# Side-chain edits in a minibinder against an SPX domain-containing protein

The target is an SPX domain-containing protein from Trebouxiophyceae.

Target sequence: MKFGNLLRDSAEGLPEVQALFASYKVLKKRLKRLPERSQPQDAQQASEDNSSGGQPPADAAGDQGEEQFVQTLLQDVANFNDVFIEKEEDAVIVLRTLEEAAEAAVTAEALQHVLKRYVDFHGEMLLLVHWSILAYTGLVKILKKHHKRTGLLVRAPQLQNLLGQPFCSTELMTDFVHKAELKVDELARRLQLDGASLPASSVSAVPPLDPS

Starting minibinder sequence: MDRVIEAFLVLRRFFERLGRDSGRGRPLGRLFERSFSFTVRAYARVNLGVVVTTEEDIEAFVRRWERRR

All structures and outcomes here are predicted rather than measured, and real binding may differ.

## Helix 1 and the far end of helix 2

Trial 1 makes the edit A7G, which is predicted to bind about as well as the parent sequence, meaning the best design so far. In binder helix 1, A7 rests against target L127, whereas glycine only grazes target L14 and L127. The binder shifts, bringing its L11 against target H130 while its S35 loses a hydrogen bond to that histidine. Such gains and losses may cancel, and the edit is not kept.

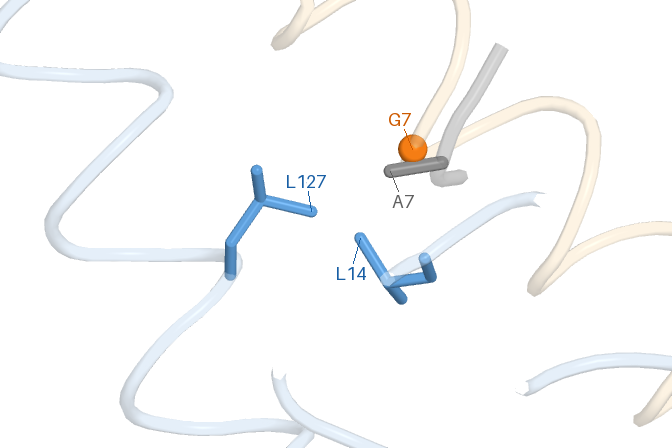
A7G beside target L14 and L127, with the old side chain in gray, the new one in orange and target residues in blue. These views use one predicted model apiece and draw its polar contacts as dashes; the discussion ignores those that don't recur across predictions.

Trial 2 combines A7L and D21S, and the variant's modelled binding falls far short of the parent sequence's. Leucine keeps the contact with target L127 and adds target L14. Further along helix 1, serine gives up the hydrogen bond from D21 to the backbone of target M1. Binder L11 and L18 also lose their contacts with target L14 and L6, respectively. Either edit could be responsible, and both are dropped.

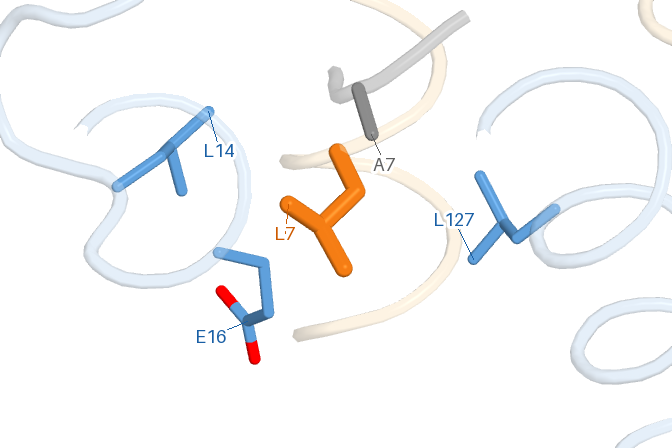
A7L with target L14, E16 and L127.

In trial 3, the V46L variant's predicted affinity sinks below that of the parent sequence. Near the end of helix 2, V46 lies against target L115, K116 and V119 and forms a backbone hydrogen bond with target Q112. Leucine retains only the L115 and K116 contacts, and the binder moves. The compact valine seems to fit where a longer side chain does not, so V46 stays.

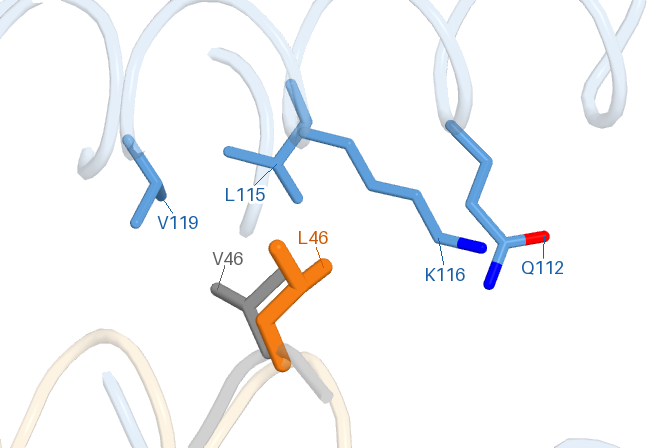
V46L among target Q112, L115, K116 and V119.

## The target-facing side of helix 1

In trial 4, F15W is predicted to make the binder far less sticky toward the target than the parent sequence. F15 touches target H130, I133 and L134, while tryptophan keeps I133 and L134 but loses H130. The larger ring may be hard to accommodate, although this modest change in contacts does not fully explain so large a drop. Phenylalanine is retained.

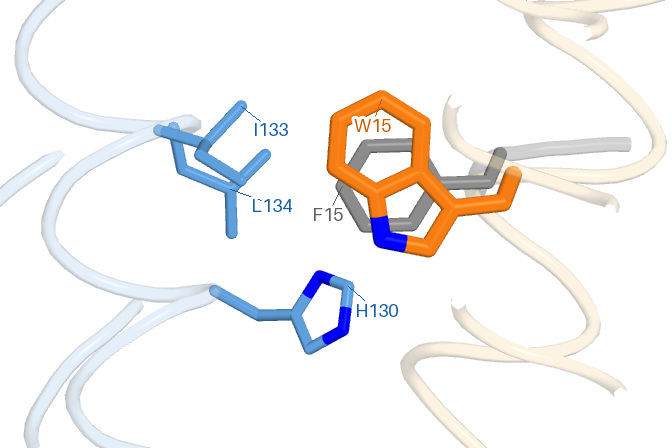
F15W next to target H130, I133 and L134.

Trial 5 introduces V10E, which is expected to bind far worse than the parent sequence. V10 sits against target S10 and L14, but glutamate leaves both for target D9. The binder repositions, and its V4, F8 and F14 lose contact with target E124, G123 and L7, respectively. Trading a nonpolar contact for an acid beside another acid plausibly unsettles the whole helix. The edit is discarded.

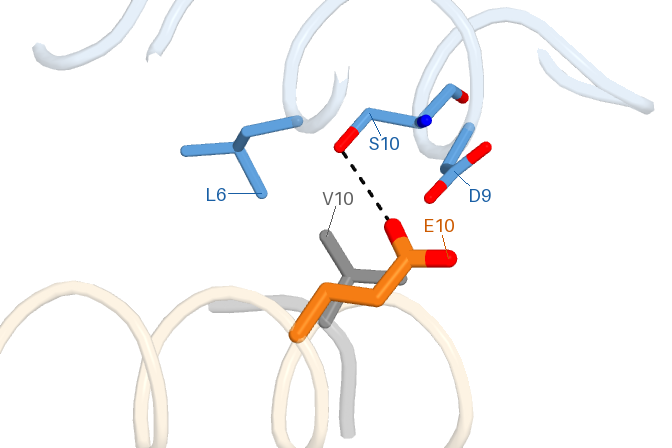
V10E near target L6, D9 and S10, with the old binder superimposed on the new pose.

In trial 6, the A7R variant outperforms the parent sequence in predicted binding. Where alanine reaches only target L127, arginine lies along target L14 and L127 and forms salt bridges with target E16 and E124. It appears to match a site where leucines are flanked by acids, offering a hydrocarbon stem to the former and a positive tip to the latter. A7R becomes part of the parent sequence.

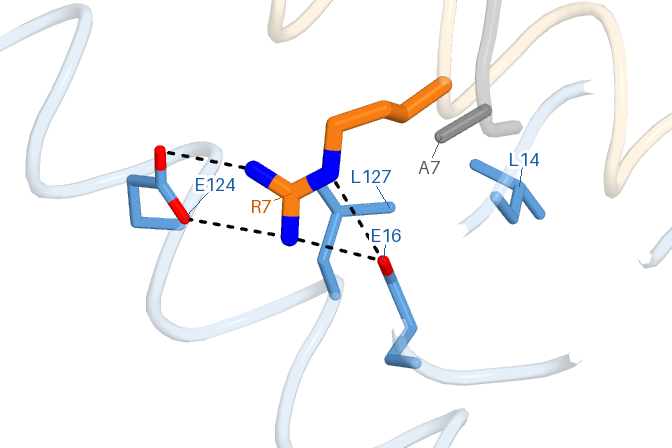
A7R with target L14, E16, E124 and L127.

Trial 7 pairs F15Y with R17K, and computed affinity drops below that of the new parent sequence. F15 only brushes target H130 in this background, whereas tyrosine hydrogen-bonds to it and also contacts target L134. Lysine preserves the contact of R17 with target L6 but loses the salt bridge to target D9, and the pose changes. This trial alone cannot separate the missing bridge from the added hydroxyl. Neither edit is kept.

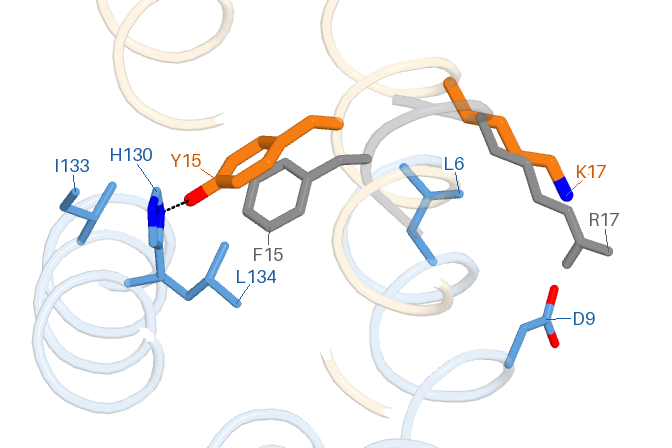
R17K and F15Y with target L6, D9, H130, I133 and L134.

## Around target H122 and H130

In trial 8, T39H leaves the modelled binder much less sticky than the parent sequence. In helix 2, T39 makes only glancing contact with target H122, G123 and L126. Histidine presses against target V119 and H122, and the binder shifts. Its S35 gains a hydrogen bond to target E181, but its M1 loses a backbone hydrogen bond with target D120 and its R17 loses the bridge to target D9. The ring may need more room than the original pose allows, and T39 stays.

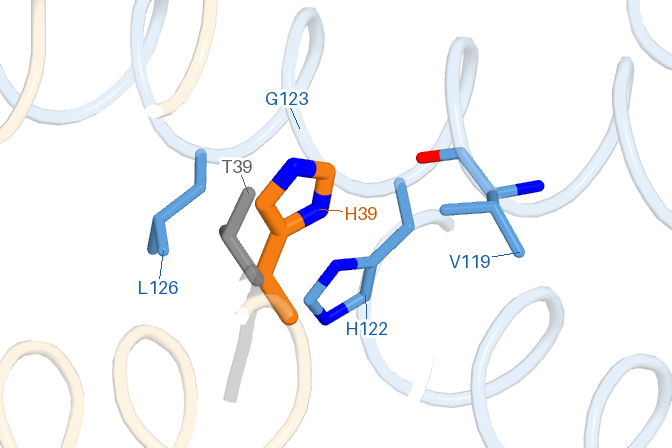
T39H facing target V119, H122, G123 and L126.

Trial 9 tests F15Y alone, and it is predicted to bind worse than the parent sequence. Tyrosine again replaces a light touch on target H130 with a hydrogen bond and closer packing, and it reaches target L134. Meanwhile, binder S35 loses its packing against target H130. F15Y is therefore unfavorable even without R17K and is not kept. Together with F15W, it suggests that this site has little tolerance for a larger or more polar ring, even one that adds a hydrogen bond.

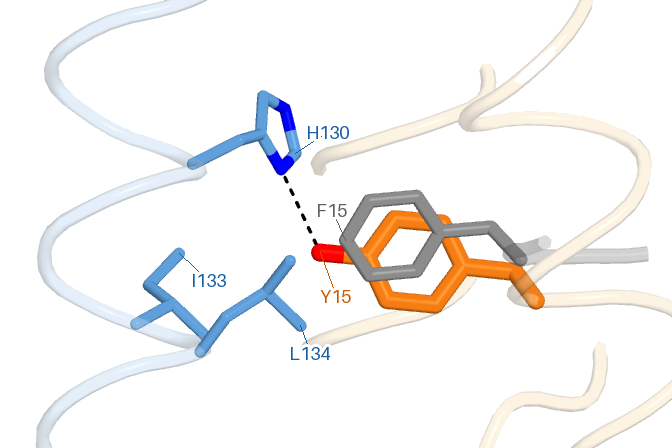
F15Y beside target H130, I133 and L134.

In trial 10, the S35D variant's computed binding roughly parallels that of the parent sequence. At this helix 2 position, serine and aspartate both contact target L126 and H130 and hydrogen-bond to the histidine. Aspartate seems to do the same job with no evident benefit from its charge, so serine remains.

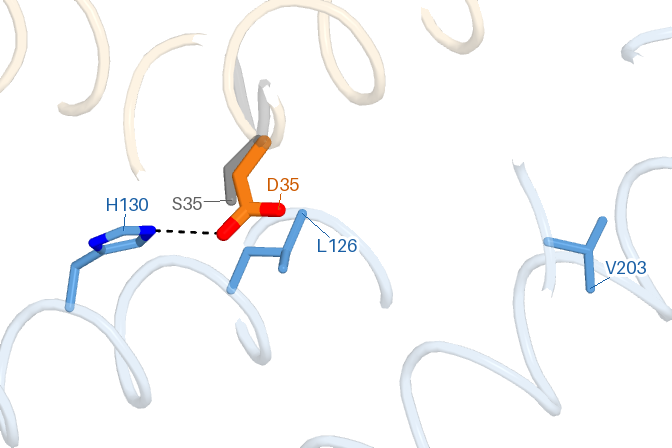
S35D with target L126, H130 and V203.

## Helix 1 and the start of helix 2

Trial 11 combines R7Y and R24M, and expected affinity sinks far below that of the parent sequence. Tyrosine still covers target L14 and L127 but cannot form the salt bridges to target E16 and E124. Methionine removes a positive charge near target K144 and makes no stable contact. The binder shifts, and its V4 and F8 lose contact with target E124 and G123, respectively. The lost bridges are a plausible cause, but neither edit is isolated here, and both are dropped.

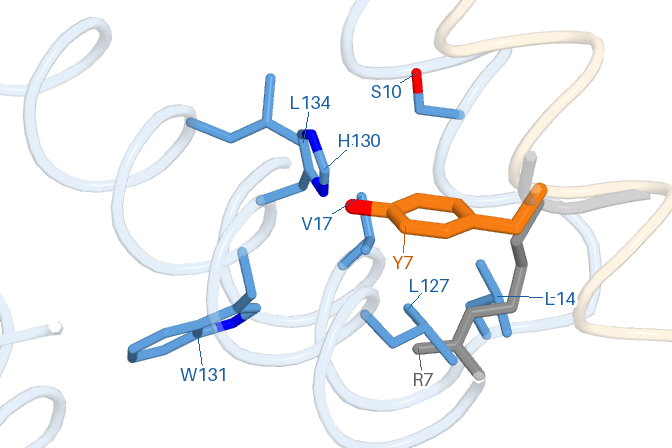
R7Y amid target S10, L14, V17, L127, H130, W131 and L134, with the old binder superimposed on the new pose.

In trial 12, R24N is predicted to leave the binder about as sticky as the parent sequence. R24, early in helix 2, sits close to the similarly charged target K144, which the neutral asparagine only skims. Removing the charge brings no clear gain, suggesting that any repulsion here is weak. The parent sequence keeps R24.

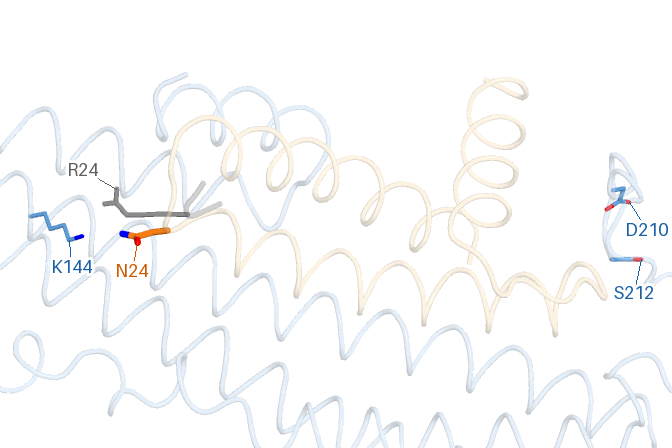
R24N near target K144, D210 and S212.

Trial 13 introduces L28K, which is computed to bind far worse than the parent sequence. Both side chains reach from helix 2 to target I133, but with lysine the binder moves. Its S35 loses both packing and hydrogen bonding with target H130, and its V4 parts from target E124. A charge is probably costly against the nonpolar isoleucine, even though the contact persists. Leucine is retained.

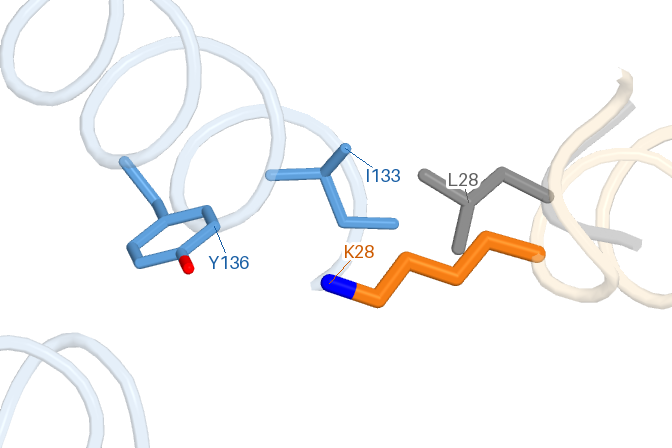
L28K beside target I133 and Y136, with the old binder superimposed on the new pose.

## Helix 2 and the following loop

Trial 14 pairs F38R with T53R, and the variant's predicted binding surpasses that of the parent sequence. F38 only skirts several target residues, including H122, L126 and E181, whereas arginine forms a salt bridge with E181. The pose adjusts, and binder R45 comes against target A188. Loop position 53 has no lasting target contact before or after. The new bridge is the most visible explanation, but the gain belongs to the pair, and both edits are carried forward.

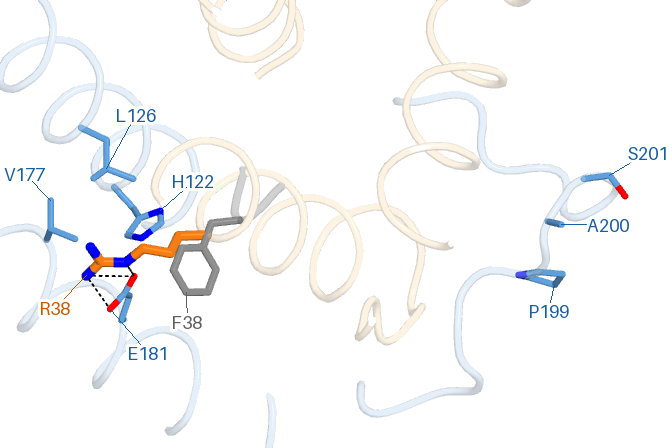
F38R with nearby target residues, including H122, L126, V177 and E181.

In trial 15, the L48H variant's expected affinity stays about level with that of the updated parent sequence. Neither leucine nor histidine holds a steady target contact from this position late in helix 2, which probably explains the neutral result. The edit is not adopted.

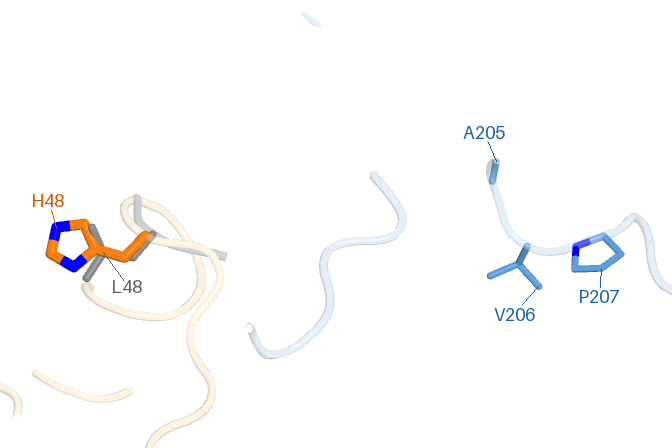
L48H with target A205, V206 and P207.

In trial 16, S37A makes the modelled binder neither appreciably more nor less sticky than the parent sequence. This helix 2 position does not consistently engage the target as serine or as alanine, so the hydroxyl appears dispensable. S37 is left in place.

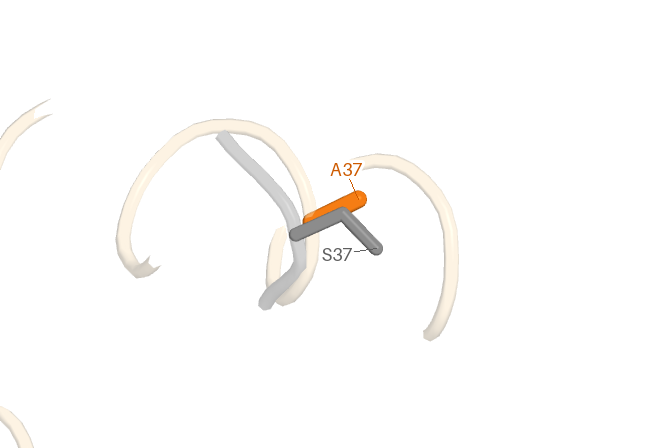
S37A, with no target residue near enough to be drawn.

## The complete interface

The best design overall comes from trial 14 and carries A7R, F38R and T53R. It is predicted to bind better than the starting design, and its interface is modelled with confidence.

Final minibinder sequence: MDRVIERFLVLRRFFERLGRDSGRGRPLGRLFERSFSRTVRAYARVNLGVVVRTEEDIEAFVRRWERRR

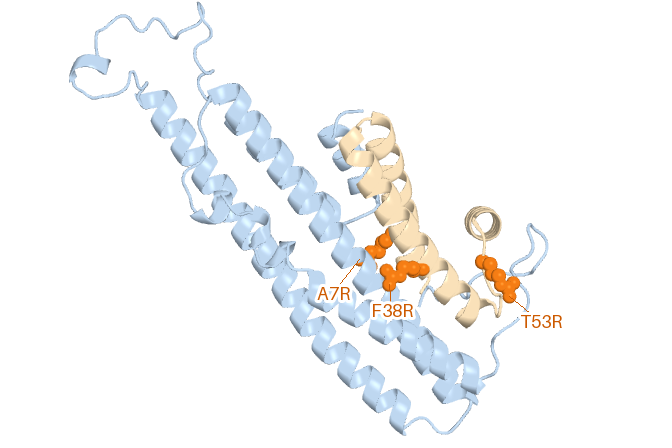
The final complex, with the target in pale blue, the binder in pale orange and the A7R, F38R and T53R side chains as orange spheres.

The predictions favor a nonpolar binding face bordered by arginines that reach the target's acids. On binder helix 1, V4 and F8 cover the target surface around G123, while V10, L11, F14 and L18 cover the stretch from target F3 to L14. On helix 2, L28 meets target I133, L31 and F32 meet target H130, and A42, Y43 and V46 gather around target V119.

Among the polar positions, binder R7 has the clearest support, combining leucine packing with bridges to target E16 and E124. Binder R17, R38 and R45 pair with target D9, E181 and D185, respectively, though their individual contributions are not isolated. Position 35 accepts either serine or aspartate as a small hydrogen-bonding partner for target H130.

The predictions argue against glutamate at binder position 10, lysine at 28, and larger side chains in place of F15, T39 or V46. They favor keeping these positions uncharged and no bulkier than they are, and placing positive charge where a target acid is within reach.